Biochemist: The target is a bacterial B box-type domain-containing protein: MRKTTEGKCYYCKKVFNKTAIKKHLDSCDERKRLIEKTEKKNANGERCFCVSVEGFYIPAYWLYLDISSLATFRDLDEFLRDIWLECCGHLSAFEIKGIRYSSSPDRLYGEKHMSVDLTKILNVGIQFTYDYDFGTTTRLKLKVISECQRIKSDKKIELMARNLPPEIKCSYCEENAKQVCVECESWLCNKCVETHECDENMLLPVVNSPRVGQCGYTGSEED

The starting design is a 65-residue minibinder: MKEEILKEFEERQKLVAGDLEEALKEFKKLLHFVFKNPELKPKARGIIQNFDSSIFKAKEAEKRR

Backbone model:
Amino acid sequence: MRKTTEGKCYYCKKVFNKTAIKKHLDSCDERKRLIEKTEKKNANGERCFCVSVEGFYIPAYWLYLDISSLATFRDLDEFLRDIWLECCGHLSAFEIKGIRYSSSPDRLYGEKHMSVDLTKILNVGIQFTYDYDFGTTTRLKLKVISECQRIKSDKKIELMARNLPPEIKCSYCEENAKQVCVECESWLCNKCVETHECDENMLLPVVNSPRVGQCGYTGSEED
Amino acid sequence: MKEEILKEFEERQKLVAGDLEEALKEFKKLLHFVFKNPELKPKARGIIQNFDSSIFKAKEAEKRR
Repeated sequence: MRKTTEGKCYYCKKVFNKTAIKKHLDSCDERKRLIEKTEKKNANGERCFCVSVEGFYIPAYWLYLDISSLATFRDLDEFLRDIWLECCGHLSAFEIKGIRYSSSPDRLYGEKHMSVDLTKILNVGIQFTYDYDFGTTTRLKLKVISECQRIKSDKKIELMARNLPPEIKCSYCEENAKQVCVECESWLCNKCVETHECDENMLLPVVNSPRVGQCGYTGSEED
Repeated sequence: MKEEILKEFEERQKLVAGDLEEALKEFKKLLHFVFKNPELKPKARGIIQNFDSSIFKAKEAEKRR
């Protein structure tokens, strides 16, 4: 798997490398057009955070998100589960400035609920972490890149950019893997899977997520 | 029907007990059983979350030693 990945701007659909995508988002003509259209319809334009997200140990998987100033950590938790993580309902938690915000908080451990106003917690330049599943953990690193004017949306969080699916090679040949066995950890192309001896229920699809091949994660709608 | 699957699921839940290392091993086996029998996912949700909570608390207790 490549250490760095190209990705797609979801406004103009063009592909950029990771360092170029941040600069492009600031100058994307299609994004500017959509912001301008929103302002003509609503003079009190909604504010947003632009947030980068990546796999903590596997930065080939990354997102740029438009997060409404009206959003909470619960909204962000639901978005991350939907796009990258949800397999069987594990607990999750954010940690920022030494404080945990848990999906099921325990006050004896000083944890807070996720239904918190992000404008009271986030500021440009802050970095924080997120864990999904406390046994077989998928850890993410998040950073608030900027504050911006929001494009009109019914959703509190929108995808601005995402890495293209990395190519992962089959463990047994030079073809790209399409499945991964969670029992033996082998990456399998369509040919090699036919002779694989592990139970077929232990096979998961190769998906564009840092949780690929873990627990029972089978991907999102885009996969 | 699925009575044999439910009975095995319940027996595996009982094995997820004891010290942290043994509980983690048995919980992994329980999860694999759920993946082989996906109709169990709704019944397993609370157990998975309780185990996530227990793992977090056990790790916090280790930090205090």

Where do they meet?

Structural biologist: Binder helix 3 lies against target C88 to L91, F134, R100, D106 and Y109, while helix 2 meets target N201, M202, C215 and G216. Most of these sit in loops. Every structure and change in binding here is predicted rather than measured.

Biochemist: What does D52Y do in the binder?

Structural biologist: The calculation strongly disfavors it. On helix 3, D52 hydrogen-bonds to target H90 and the backbone of L91 and F134. With tyrosine, the binder cannot be placed reliably. A bulky ring probably cannot reproduce the carboxylate's hydrogen bonds.

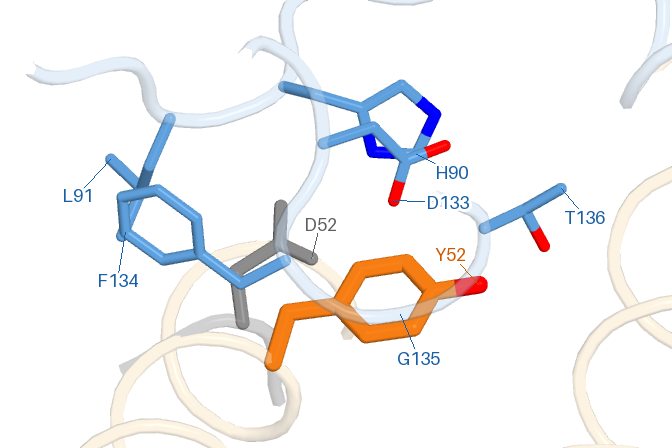
D52Y is shown with the old side chain in gray, the new in orange, and target residues including H90, L91 and F134 in blue. These views use one predicted model apiece and draw its polar contacts as dashes; a bond that most other predictions lack is treated as absent in the text.

Biochemist: And F35K, on helix 2?

Structural biologist: It is disfavored. F35 rests against target C215 and G216, whereas lysine reaches L204 and hydrogen-bonds to the backbone of N201 and L203. Those bonds apparently do not repay the loss of aromatic packing.

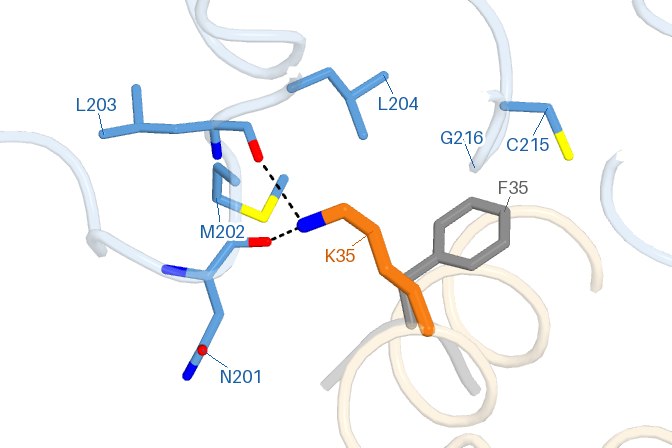
F35K is shown with target N201, L203, L204, C215 and G216.

Biochemist: How does R45F fare?

Structural biologist: It is favored and becomes the parent sequence, the running best against which new variants are compared. On helix 3, arginine only grazes target G89, while phenylalanine settles against it, plausibly because glycine leaves its backbone accessible. Binder L24 also gains contact with target G135, though D52 loses its bond to target F134.

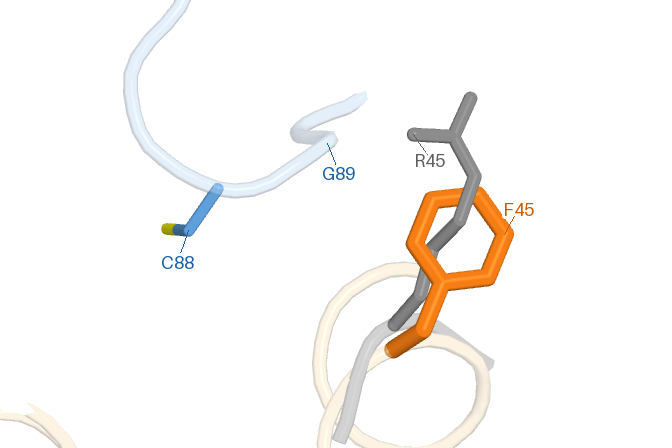
R45F is shown beside target C88 and G89.

Biochemist: What about L31F/K57R/E60K?

Structural biologist: This variant is strongly disfavored. In the parent sequence, L31 skims target H90 and C215, K57 forms a salt bridge with target D106, and both K57 and E60 lean on target Y109. No dependable arrangement emerges for the variant, and the blame cannot be assigned to one mutation.

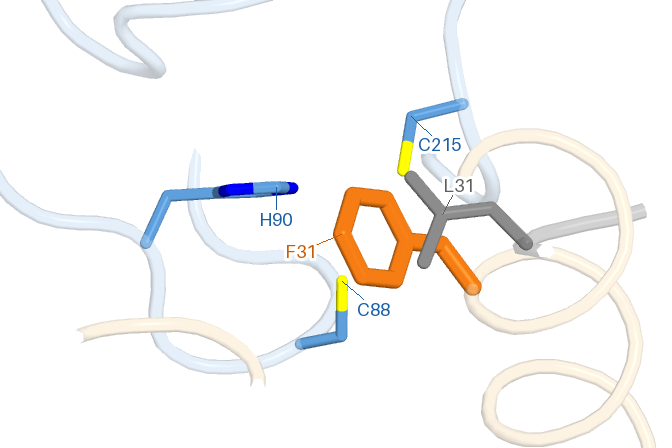
L31F is shown with target C88, H90 and C215.

Biochemist: What happens with L24R?

Structural biologist: The calculation is indifferent, so leucine stays. This helix 2 position loses its contact with target G135, but binder F27 picks one up, which may compensate.

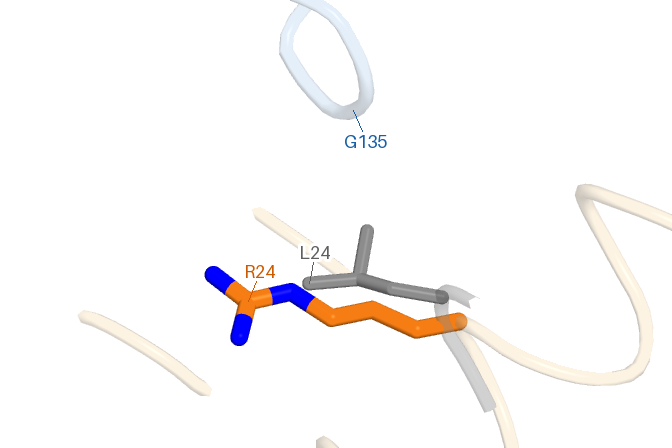
L24R is shown near target G135.

Biochemist: And K36Y?

Structural biologist: It is heavily disfavored. From helix 2, K36 lies along target D199, N201 and M202, its backbone hydrogen-bonding to N201. Tyrosine bonds to the backbone of N201 and L203 but packs only against N201, and binder F45 leaves target G89. A flexible, positive side chain may suit the surface near acidic D199 better.

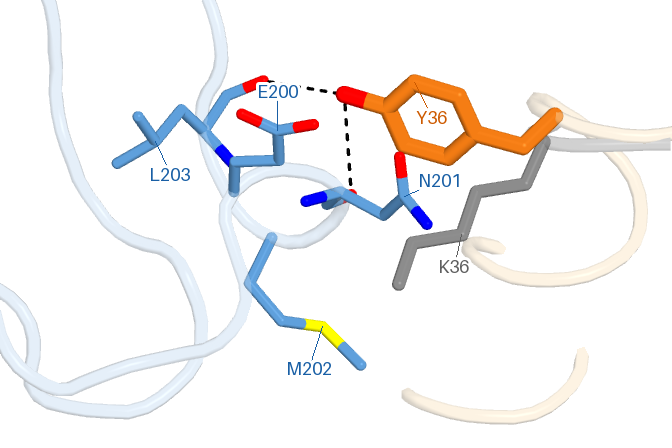
K36Y is shown with target E200 to L203, the old binder overlaid on the new pose.

Biochemist: How about L31V/K36M/Q49E?

Structural biologist: The calculation strongly disfavors the combination. V31 gains packing against target C88, H90 and C215, but M36 retains only N201. E49 still touches target L91 yet loses glutamine's hydrogen bond to the G89 backbone, perhaps because a carboxylate cannot donate one. Binder F45 again leaves G89. Any of these losses could contribute.

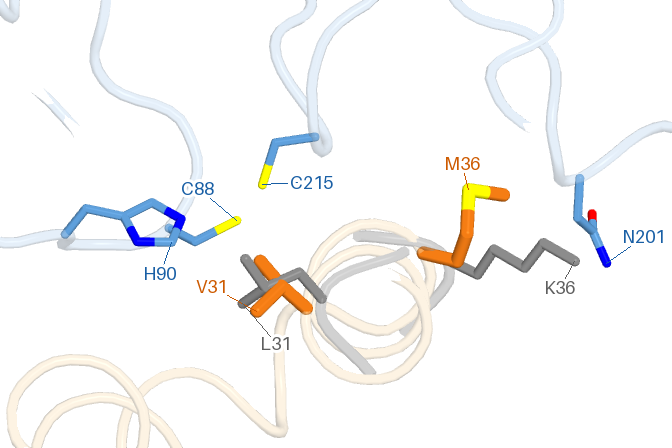
K36M and L31V are shown with target C88, H90, N201 and C215, the old binder overlaid on the new pose.

Biochemist: What does K57E do?

Structural biologist: It is disfavored. Contact with target Y109 survives, but the salt bridge from helix 3 to target D106 gives way to two neighboring negative charges. Repulsion is the likely cost.

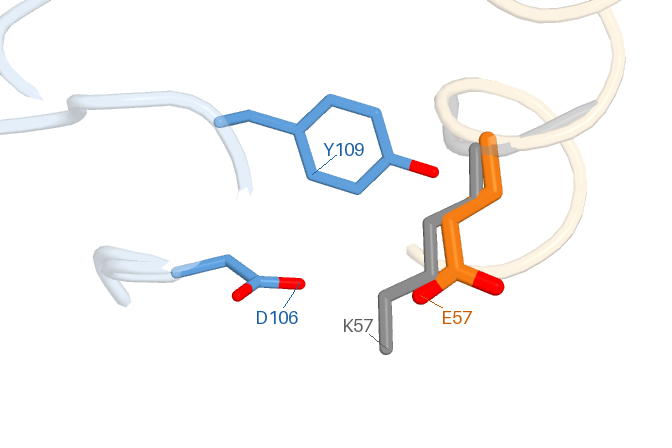
K57E is shown with target D106 and Y109.

Biochemist: And next door, F56W?

Structural biologist: The calculation favors it, and W56 joins F45 in the parent sequence. Both rings sit against target R100, Y109, E111 and F134, but the larger indole probably covers this aromatic and charged patch more fully. Binder D52 also regains its bond to the target F134 backbone, while binder E60 leaves Y109.

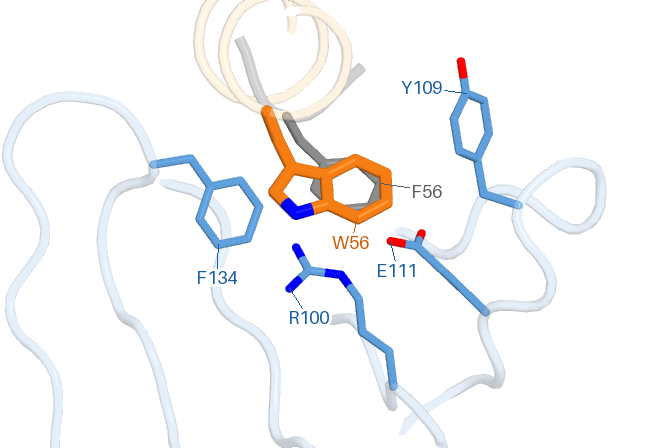
F56W is shown among target R100, Y109, E111 and F134.

Biochemist: What comes of F27H/W56F/K57R?

Structural biologist: It comes out about even and is not kept. On helix 2, H27 only brushes target H90, where F27 packs. F56 loses target Y109 and E111, while R57 preserves the salt bridge to D106. Binder F35 shifts from target C215 toward N201, M202 and L204, so gains and losses may cancel.

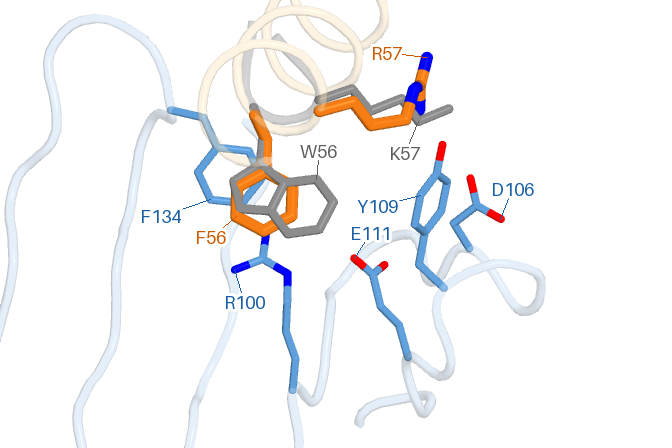
W56F and K57R are shown with target R100, D106, Y109, E111 and F134.

Biochemist: What about D52N?

Structural biologist: It is strongly disfavored. Asparagine keeps the hydrogen bonds to target H90, L91 and F134 and removes a like charge near D133, so those contacts do not explain the result. Binder F27 and L31 do lose their packing against H90, and a neutral amide may accept hydrogen bonds less strongly than a carboxylate.

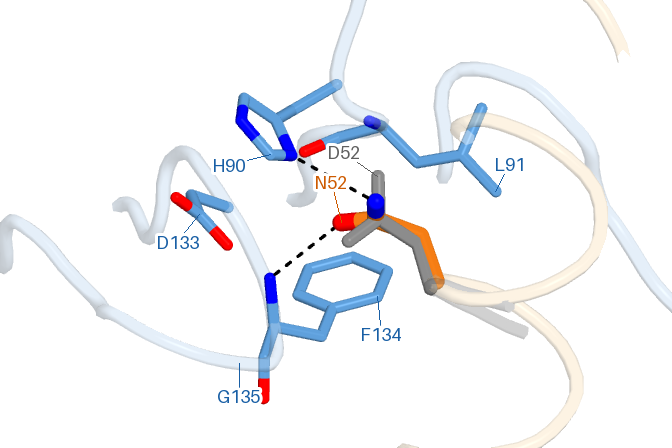
D52N is shown with target H90, L91, D133 and F134.

Biochemist: And D19N/D52E/W56F?

Structural biologist: That is also strongly disfavored. Binder D19 sits in a loop without lasting target contact, whereas D52 and W56 both engage target F134 and other central residues. The variant has no trustworthy placement, so contacts cannot show which mutation is responsible.

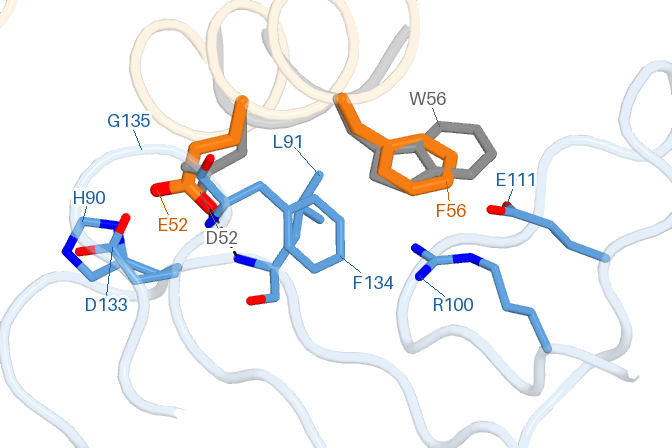
D52E and W56F are shown with target H90, L91, R100, E111 and F134.

Biochemist: How does F35L/W56M/K57N fare?

Structural biologist: The calculation disfavors it by a wide margin. L35 loses target C215 and scarcely reaches G216, M56 keeps only F134 from tryptophan's patch, and N57 gives up the salt bridge to target D106. Losing both rings and the charge seems to thin the interface along both helices.

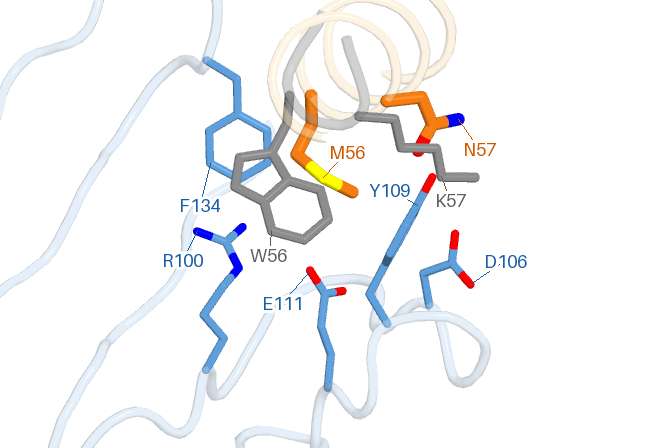
W56M and K57N are shown with target R100, D106, Y109, E111 and F134.

Biochemist: What happens with F35I/I48L/K59R?

Structural biologist: It is strongly disfavored. I35 keeps target G216 but loses C215, and on helix 3, L48 keeps target C88 but loses H90. R59 bonds to the target F134 backbone just as lysine does. Shape may matter beyond hydrophobicity, though the individual effects are not separated.

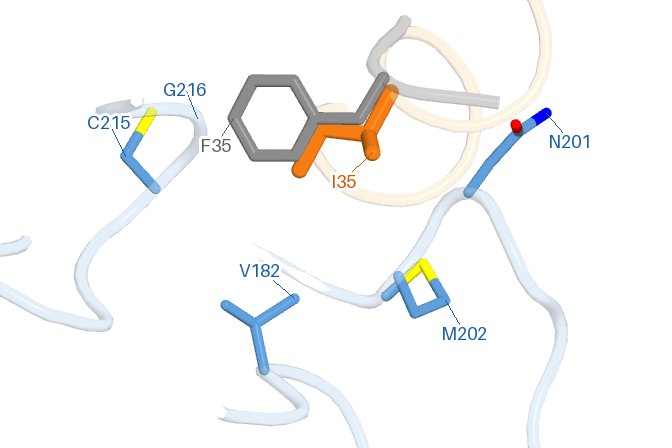
F35I is shown with target V182, N201, M202, C215 and G216.

Biochemist: And F27H/F45R/D52E?

Structural biologist: This variant is favored, and all three mutations enter the parent sequence. Position 27 moves from target H90 to G135, and the restored R45 now rests on target G89. E52 keeps the hydrogen bonds to target H90 and L91, loses the one to F134, and adds packing against D133 despite their like charges.

Elsewhere, binder K41 bonds to the target C87 backbone and F35 reaches target L204, while binder I48 and K59 lose contacts. No mutation earns the credit alone. Since D52E also appears in a strongly disfavored variant, its companions evidently matter.

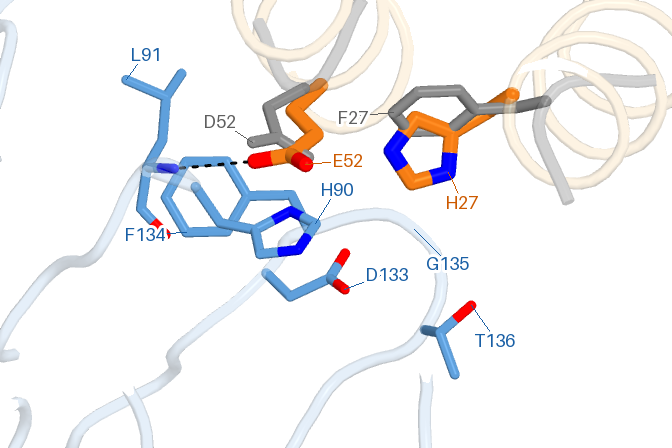
D52E and F27H are shown with target H90, L91, D133, F134 and G135.

Biochemist: What does H32N do?

Structural biologist: Predicted binding is essentially unchanged, and histidine stays. H32 on helix 2 touches target M202, while asparagine finds no stable partner, suggesting that this contact contributes little.

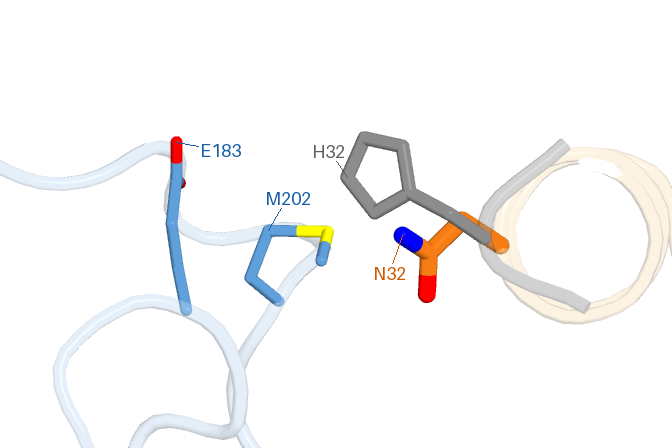
H32N is shown near target E183 and M202.

Biochemist: And L24D?

Structural biologist: The calculation neither favors nor disfavors it, so leucine remains. Packing against target G135 dwindles to a graze. As with L24R, that contact seems dispensable.

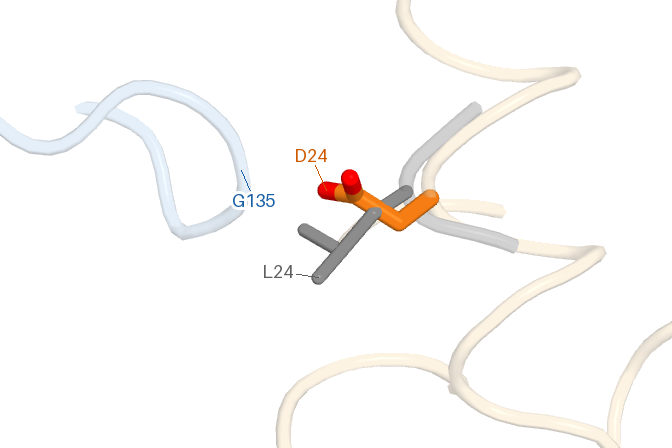
L24D is shown near target G135.

Biochemist: Which design comes out best overall?

Structural biologist: The one carrying F27H/D52E/F56W, which the calculation strongly favors over the start: MKEEILKEFEERQKLVAGDLEEALKEHKKLLHFVFKNPELKPKARGIIQNFESSIWKAKEAEKRR

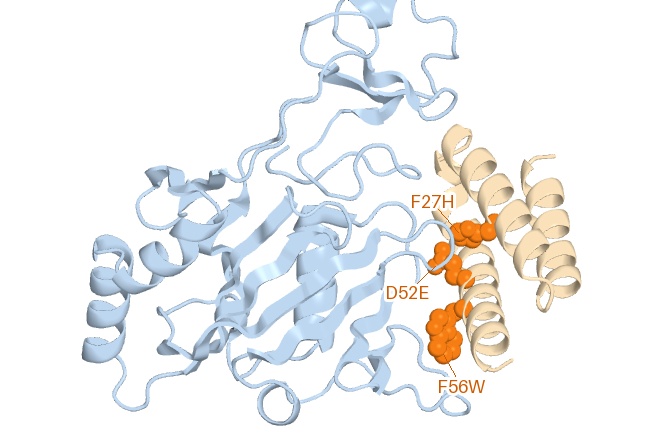
The final complex is shown with the target in pale blue, the binder in pale orange, and side chains that differ from the start as orange spheres.

Biochemist: So what does this target want from a binder?

Structural biologist: The predictions favor two aromatic anchors with an acidic residue between them. Binder F35 covers target V182, N201, M202, L204 and G216, while tryptophan at 56 covers target R100, Y109, E111 and F134. At 52, they favor a carboxylate bonding to target H90 and the L91 backbone, either aspartate or, in suitable company, glutamate.

They also favor a positive residue at 57 facing target D106, lysine at 36 beside target M202, and packing against G89, which phenylalanine or arginine at 45 can supply. Keeping binder Q49 looks prudent, though its effect is not isolated. Positions 24 and 32 tolerate the substitutions tried.

The changes to avoid, by these predictions, are tyrosine or asparagine at 52, glutamate at 57, lysine at 35 and tyrosine at 36. Combinations that replace the aromatic anchors with aliphatic side chains are disfavored too.